The target is a TNase-like domain-containing protein from Abyssogena phaseoliformis symbiont OG214.

Target sequence: MQMRIAGIDTPEIRQKCSKTKFQVIDCGRLSKNYLKQTLQNLPGELLIEPIGIDHYNRVLVRVYKGGVNIGKLMVEVGMAFSYKDTYRKEEELAKEDKSGFWDFYTPPIEPYKWRKKYK

Starting nanobody, numbered sequentially along the chain: QVQLVETGGGLVQPGGSLRLSCAASGFTLDSLLMGWARQVPGKGLEWVSYILGPRYIKYQDSVKGRFTISRDNAKSTVYLQMNSLKPEDTAVYYCATAKFSEDPVSSRPSWGQGTQVTVSS

Predicted complex (target, then binder):
């Protein structure tokens, strides 16, 4: 059963971005690794709250670690996009701060646009 | 490896203040986690306060309103301002950080040597 963190859209696992002019990387893998390491290092208990099922039969969840909203954090650190308006303020701040992939030479494009183009 | 050096501990009377500093070497503070834990006599290790990414700050309930965490990225230093100190705040205070790795290998927190804080009536 696949799970999706509610309110965010992360780059697809093979979606590319240019970290530097000469270094292309897999931004989906970058975001996945950031999420994994965040969950490993944050103190407190992991809480996964199922909230629904989306059109593609993925379980929508809210994820908290030690009371920290992980979806919100991922957007704030520049490792995910806001899904619609859910974390738009946090996304705008991440861009202003050049957090995460917003500091890259070419950040990833919005994942839904990537999916339409390459799937 | 990251090396962390804590300073600013000492002996203070109840109601007093101390400021702890943690200087990191070997990398910038654009890290996954940066914060403070303490070893209270007889109680084991507990988290006190931490910064996650650019904007998340969390405090243990017992120190909210009295302690303030901050950081100076240019100096690779994190601070813990401790006001209105109580005898129960007596502990060894440790700085901890976890750096994000682009490799899939797990990153674990690095810990400093600790600095003693003693609040004595």
């Amino acid at each position: 059963m696949q799970m999706r963190i509610a309110g965010i859209d992360t780059p697809e696992i093979r979606q590319k971005c240019s970290k530097t002019k000469f270094q292309v990387i897999d931004c989906g893998r970058l975001s996945k690794n950031y999420l994994k390491q965040t969950l490993q290092n944050l103190p407190g208990e992991l809480l996964i709250e199922p909230i629904g099922i989306d059109h593609y039969n993925r379980v929508l969840v809210r994820v908290y670690k030690g009371g920290v909203n992980i979806g919100k954090l991922m957007v704030e650190v520049g490792m995910a996009f806001s899904y619609k308006d859910t974390y738009r303020k946090e996304e705008e701040l991440a861009k202003e701060d050049k957090s995460g992939f917003w500091d890259f030479y070419t950040p990833p494009i919005e994942p839904y646009k990537w999916r339409k183009k390459y799937k | 490896q990251v090396q962390l050096v804590e300073t600013g501990g000492g002996l203070v009377q109840p109601g007093g203040s101390l400021r702890l500093s943690c200087a990191a070497s070997g990398f910038t503070l654009d890290s996954l986690l940066m914060g403070w834990a303490r070893q209270v006599p007889g109680k084991g290790l507990e988290w006190v306060s931490y910064i996650l990414g650019p904007r998340y700050i969390k405090y243990q309930d017992s120190v909210k309103g009295r302690f303030t965490i901050s950081r100076d990225n240019a100096k690779s230093t994190v601070y813990l301002q401790m006001n209105s100190l109580k005898p129960e705040d007596t502990a060894v205070y440790y700085c901890a950080t976890a750096k994000f790795s682009e490799d899939p290998v797990s990153s674990r927190p690095s810990w400093g040597q600790g600095t003693q804080v003693t609040v004595s009536s």

All structures and binding effects described here are predicted by computation, not measured in a laboratory.

## Candidate 1: F100->K

The swap F100->K, in the binder's CDR3 loop, is predicted to destabilize the complex severely. The phenylalanine lies against L30, N33, Y34 and Q37 on a target helix, whereas the lysine cannot be placed with confidence. A flexible, charged chain is probably a poor substitute for a broad nonpolar ring here. The starting design remains the incumbent, the best so far.

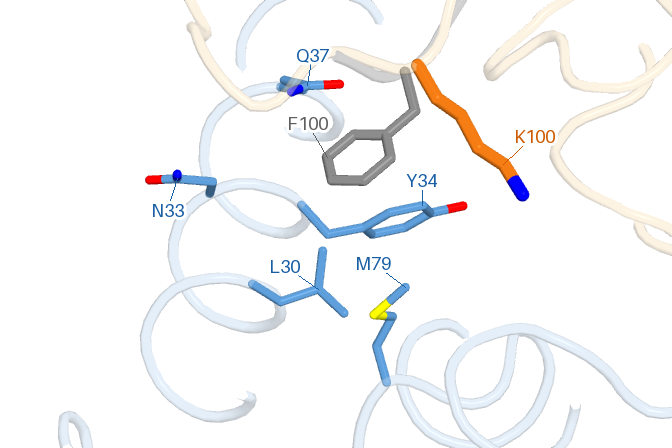
F100->K beside target L30, N33, Y34, Q37 and M79, with the old side chain gray, the new one orange and target residues blue. The close-ups each come from a single predicted structure, whose polar contacts are dashed; the description keeps to bonds found in a majority of the models.

## Candidate 2: L33->F + Y56->G

Combining L33->F in CDR1 with Y56->G in CDR2 is predicted to improve binding. Leucine 33 only grazes target N41, while the larger phenylalanine spreads across N41, L42 and P43. Glycine 56 gives up the tyrosine's contacts with target V68, L73 and E76, and binder S106 loses its hydrogen bond to target Q40. The new ring may outweigh these losses, though neither swap is tested alone. Both carry forward.

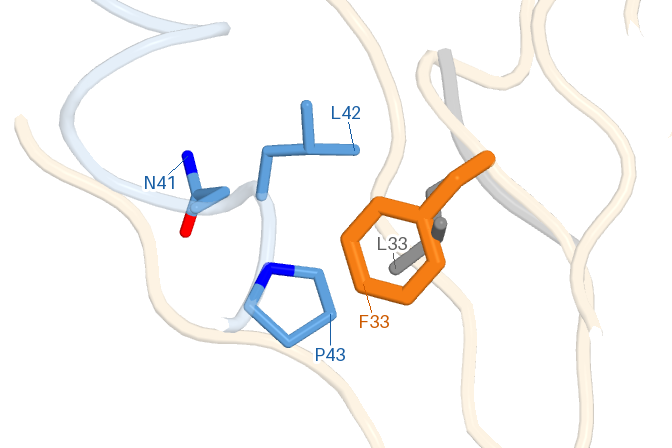
L33->F with target N41, L42 and P43.

## Candidate 3: Y50->F + F100->Y

Y50->F + F100->Y underperforms in silico and is dropped. Without its hydroxyl, CDR2 residue 50 still meets target P43 but loses V68 and a hydrogen bond to the G66 backbone. Tyrosine 100 keeps the phenylalanine's contacts, yet nearby binder E102 lets go of target L30 and N33 and loses its salt bridge with K19. Either swap could be responsible.

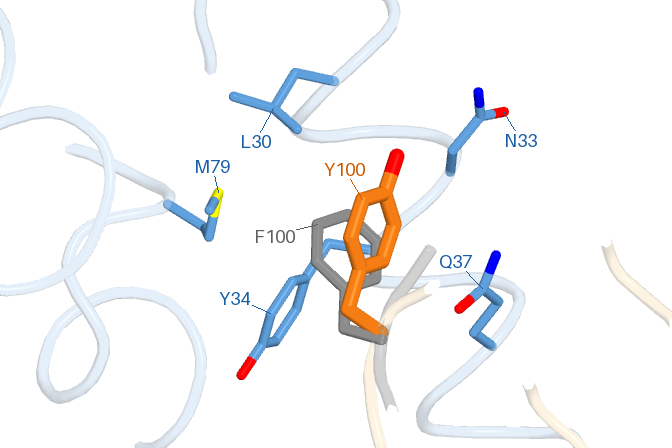
F100->Y among target L30, N33, Y34, Q37 and M79.

## Candidate 4: P54->K + P104->A

The calculation favors P54->K + P104->A, which becomes the incumbent. In CDR2, position 54 trades contact with target V77 for a hydrogen bond to the D97 backbone, while binder R55 leaves target L93.

In CDR3, proline 104 hardly reaches target N33, but alanine's backbone hydrogen-bonds to N33 and Q37. Binder S107 also gains bonds to target Q37, Q40 and N41. Replacing proline frees a backbone NH and may let the loop settle against the helix, although this candidate cannot apportion the credit.

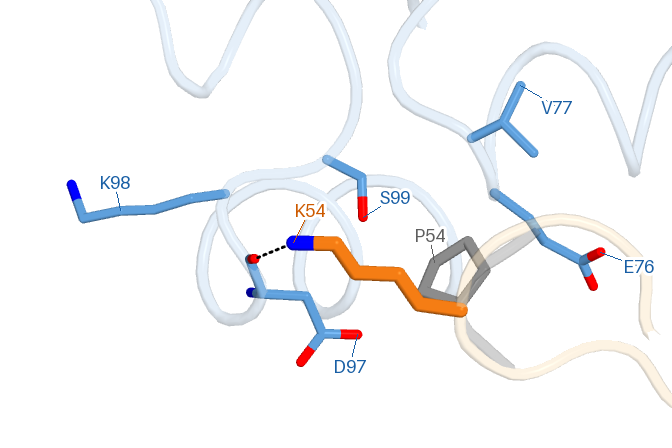
P54->K near target E76, V77, D97, K98 and S99.

## Candidate 5: L52->A

L52->A, in CDR2, ranks far worse and is discarded. Leucine nestles against the target's hydrophobic L42, V68 and L73; alanine merely brushes L73, E76 and V77. The binder shifts, gaining contacts through F33, L45 and W47 but losing those of L32, F33 and Y50 with target Q37, N41 and P43, respectively. Leucine's bulk seems to help seat the whole interface.

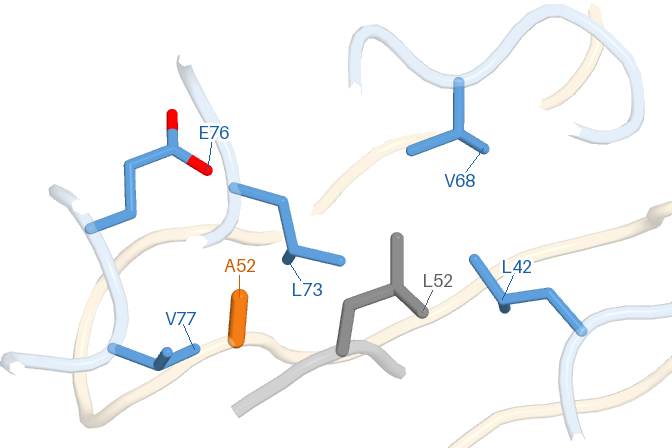
L52->A with target L42, V68, L73, E76 and V77.

## Candidate 6: A98->S + A104->R

The CDR3 pair A98->S + A104->R is predicted to impair binding, so both alanines stay. Serine 98 keeps the contact with target N41 and adds a hydrogen bond to it. Arginine 104 preserves the backbone bonds to target N33 and Q37. These contacts do not explain the decline, though stripping water from a polar group can cost more than a new bond repays.

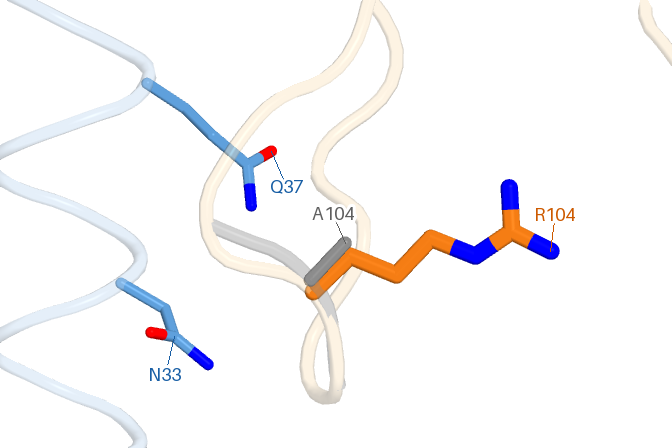
A104->R beside target N33 and Q37.

## Candidate 7: L32->Y

L32->Y, in CDR1, is strongly disfavored by the calculation. Leucine rests against target Y34, Q37 and N41. Tyrosine touches Y34, Q37 and T38, and hydrogen-bonds to N41 and the Q37 backbone. Meanwhile, binder L52 loses target V68, and binder A98 loses target N41. The larger ring may win its bonds by disturbing the surrounding fit. The incumbent keeps leucine.

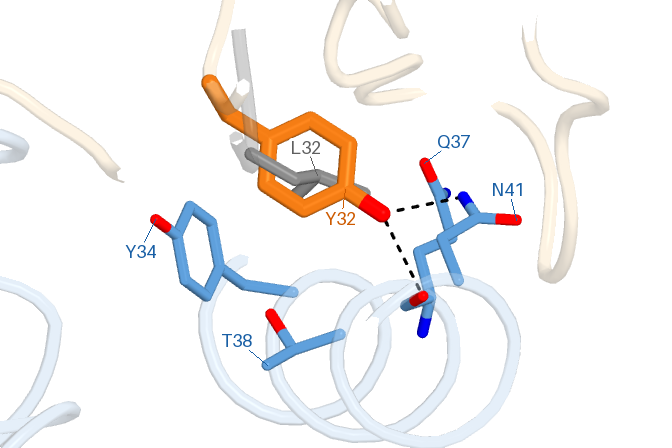
L32->Y with target Y34, Q37, T38 and N41.

## Candidate 8: P109->I

P109->I, late in CDR3, is predicted to stabilize the complex and is carried forward. Both residues lean on target N41, so the contacts offer no clear reason. Isoleucine might fit the surface better or relieve a backbone constraint imposed by proline.

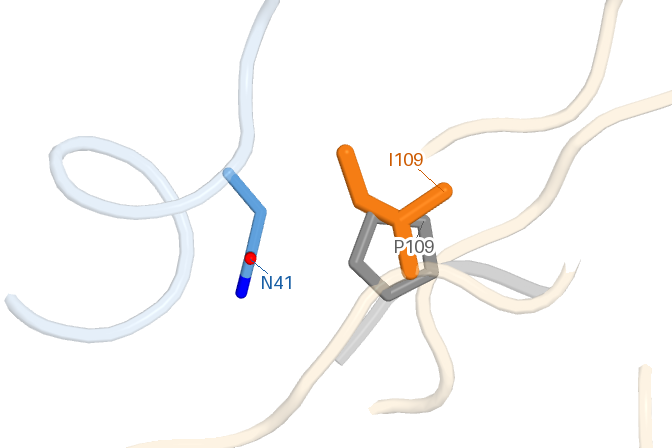
P109->I next to target N41.

## Candidate 9: K99->Q

With K99->Q in CDR3, the design ranks about the same, and lysine stays. Either side chain only skims target Q37, which suggests that the positive charge here matters little to the interface.

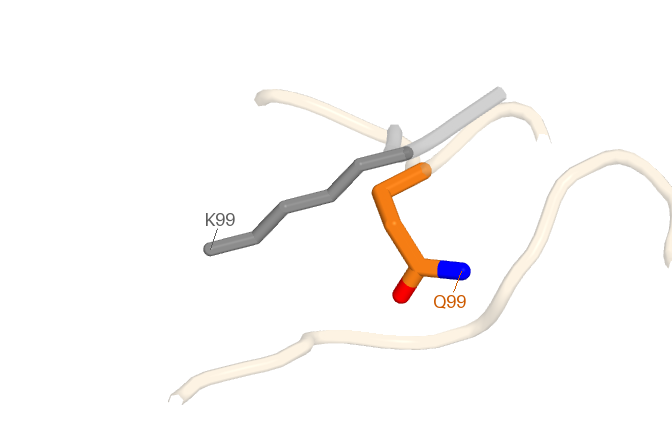
K99->Q, with no target residue close enough to be drawn.

## Candidate 10: R55->Y + S101->I

R55->Y + S101->I leaves predicted binding essentially unchanged and is not adopted. In CDR2, arginine's salt bridge with target D97 becomes a hydrogen bond from tyrosine. In CDR3, residue 101 bonds to target Q37 through its backbone, which isoleucine does too. Binder K58 also picks up target V68. Both positions may be tolerant, or their effects may cancel.

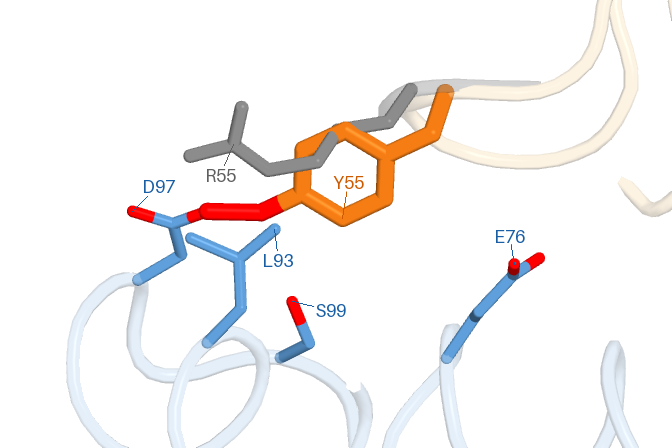
R55->Y near target E76, L93, D97 and S99.

## Candidate 11: K58->Y

The CDR2 swap K58->Y underperforms the incumbent in silico and is set aside. Lysine donates a hydrogen bond to the backbone of target G66, and tyrosine exchanges it for contact with V68. A flexible amine that can reach a backbone carbonyl apparently suits this target loop better than a ring does.

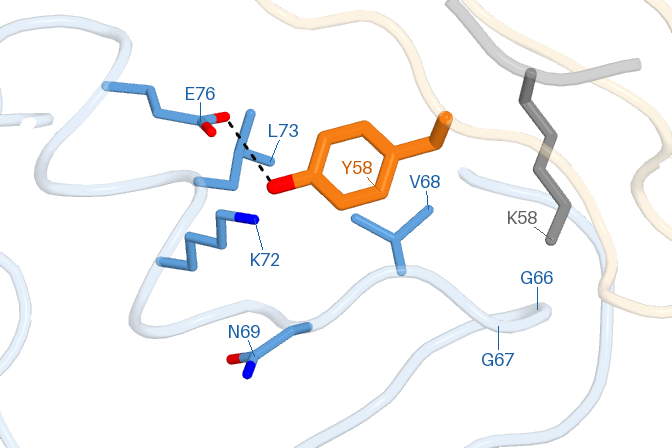
K58->Y with target G66, G67, V68 and nearby residues.

## Candidate 12: S31->D + K58->Y

S31->D + K58->Y ranks far worse, and neither swap is kept. Tyrosine 58 again trades target G66 for V68. In CDR1, serine 31 lightly touches target Y34, while aspartate finds no lasting partner. Binder F33 loses target P43, although binder Y50, L52 and R55 gain contacts. Since K58->Y alone costs less, aspartate appears to add to the harm, perhaps by bringing an unpaired charge to the interface's edge.

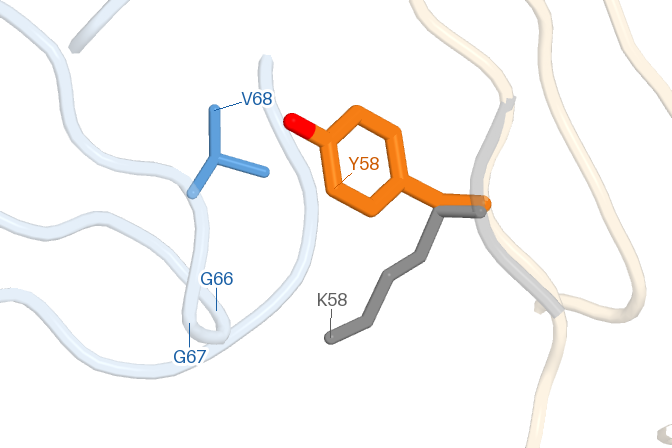
K58->Y beside target G66, G67 and V68.

## Candidate 13: Y50->S

Y50->S is predicted to impair binding sharply, so tyrosine stays. Its ring sits against target P43, whereas the short serine makes no consistent contact. Binder F33 also loses P43, and binder K58 and S107 lose hydrogen bonds to target G66 and Q37. New nonpolar contacts from binder L52 and K58 evidently do not compensate. The tyrosine probably braces its neighbors as well as touching the target.

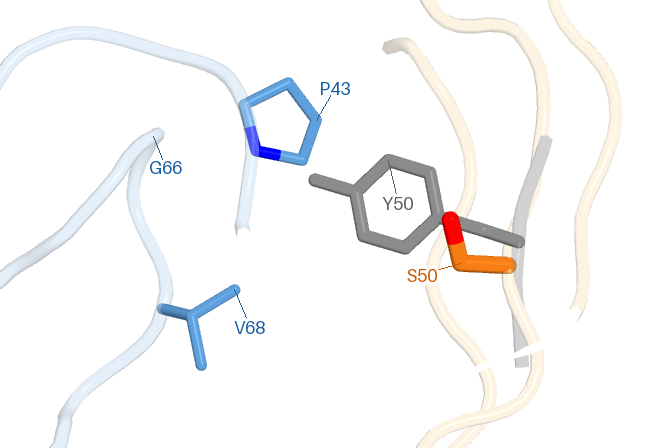
Y50->S with target P43, G66 and V68.

## Candidate 14: A104->P

A104->P restores the original proline and is predicted to destabilize the complex. The backbone bonds to target N33 and Q37 vanish, and binder F100, S107 and I109 lose contacts with target M79, Q40 and N41, respectively. Proline has no NH to donate and restricts the loop's shape, which plausibly explains both effects. This reversal isolates part of candidate 4 and supports a contribution from alanine, which is retained.

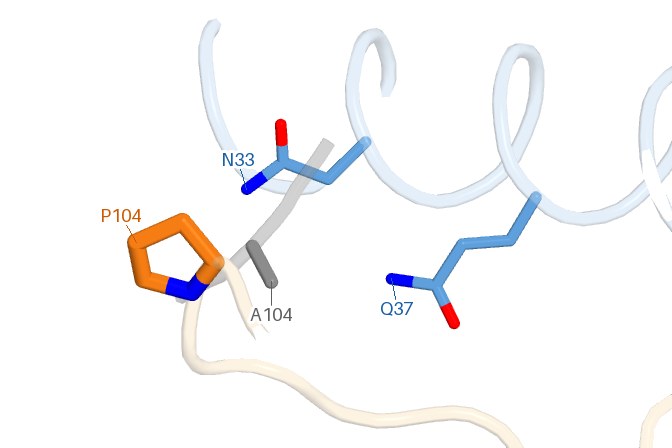
A104->P next to target N33 and Q37.

## Candidate 15: G53->A

The calculation is roughly indifferent to G53->A in CDR2, and glycine stays. A glancing contact with target V77 gives way to one with Y34. Binder K54 and K58 lose their bonds to the backbones of target D97 and G66, while K58 gains target V68. Those bonds may therefore be dispensable, so losing the G66 bond may not fully explain candidate 11.

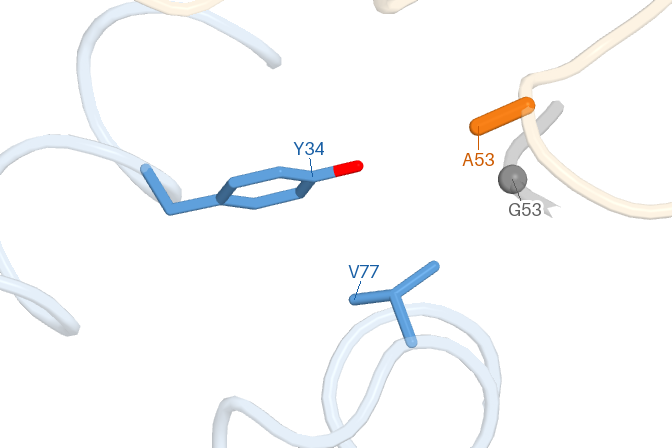
G53->A with target Y34 and V77.

## Candidate 16: S107->T

S107->T, in CDR3, outperforms the incumbent in silico and replaces it. Serine touches target Q37 and hydrogen-bonds to Q37, N41 and, through its backbone, Q40. Threonine keeps only the close fit against Q37, and binder I109 slips away from target N41. The contacts do not account for the gain; threonine's branched side chain might help hold the loop in shape.

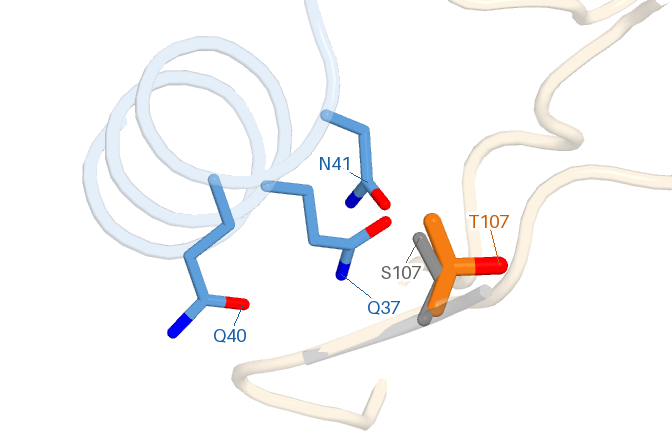
S107->T beside target Q37, Q40 and N41.

## Candidate 17: L32->M + I109->T

L32->M + I109->T ranks about level with the incumbent and is not taken up. Methionine 32 keeps leucine's contacts with target Y34 and Q37 and extends to T38. Threonine 109 hydrogen-bonds to target N41, which isoleucine now only grazes. Binder Y50 gains target L42, and the backbone of binder T107 bonds to target Q40. These additions bring no clear predicted benefit.

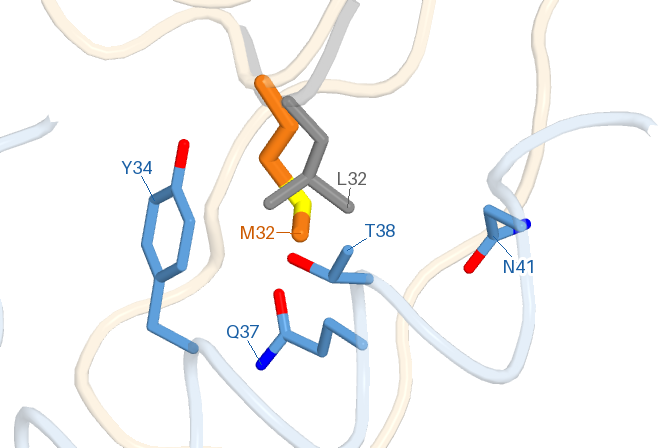
L32->M with target Y34, Q37, T38 and N41.

## The resulting design

Candidate 16 is the best overall. It carries L33->F + P54->K + Y56->G + P104->A + S107->T + P109->I, ranks far better than the start, and has a confidently predicted interface.

Final sequence: QVQLVETGGGLVQPGGSLRLSCAASGFTLDSLFMGWARQVPGKGLEWVSYILGKRGIKYQDSVKGRFTISRDNAKSTVYLQMNSLKPEDTAVYYCATAKFSEDAVSTRISWGQGTQVTVSS

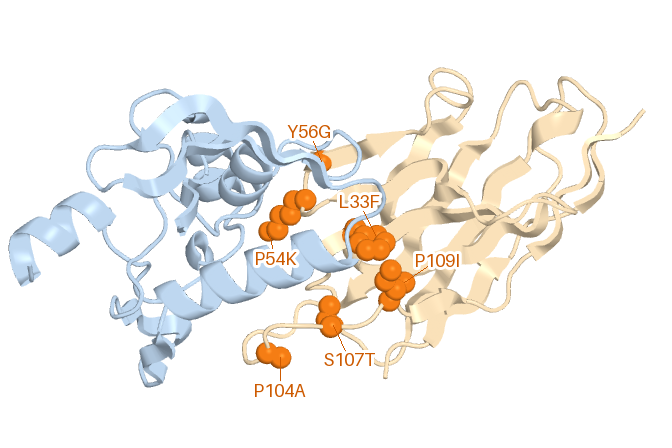
The final complex, with the target pale blue, the binder pale orange and side chains that differ from the start as orange spheres.

## What this target wants

The predictions favor a nonpolar and aromatic core. Binder F100 and L32 cover the target helix around Y34 and Q37, while binder F33, W47, Y50 and L52 cover the target's L42, P43 and V68. Fit seems to matter more than added hydrogen bonds: the preferred choices are phenylalanine at 100, tyrosine at 50, leucine at 52, and leucine or possibly methionine at 32.

Around that core, the calculation favors a CDR3 whose backbone can bond to target N33 and Q37, with alanine at 104 and branched side chains at 107 and 109. It prefers lysine to tyrosine at binder position 58. The best design also pairs binder E102 and R55 with target K19 and D97, though the charge at 55 may be replaceable.

The predictions argue against shrinking binder residues 50 or 52, and against lysine at 100, tyrosine at 32, proline at 104 and, probably, aspartate at 31.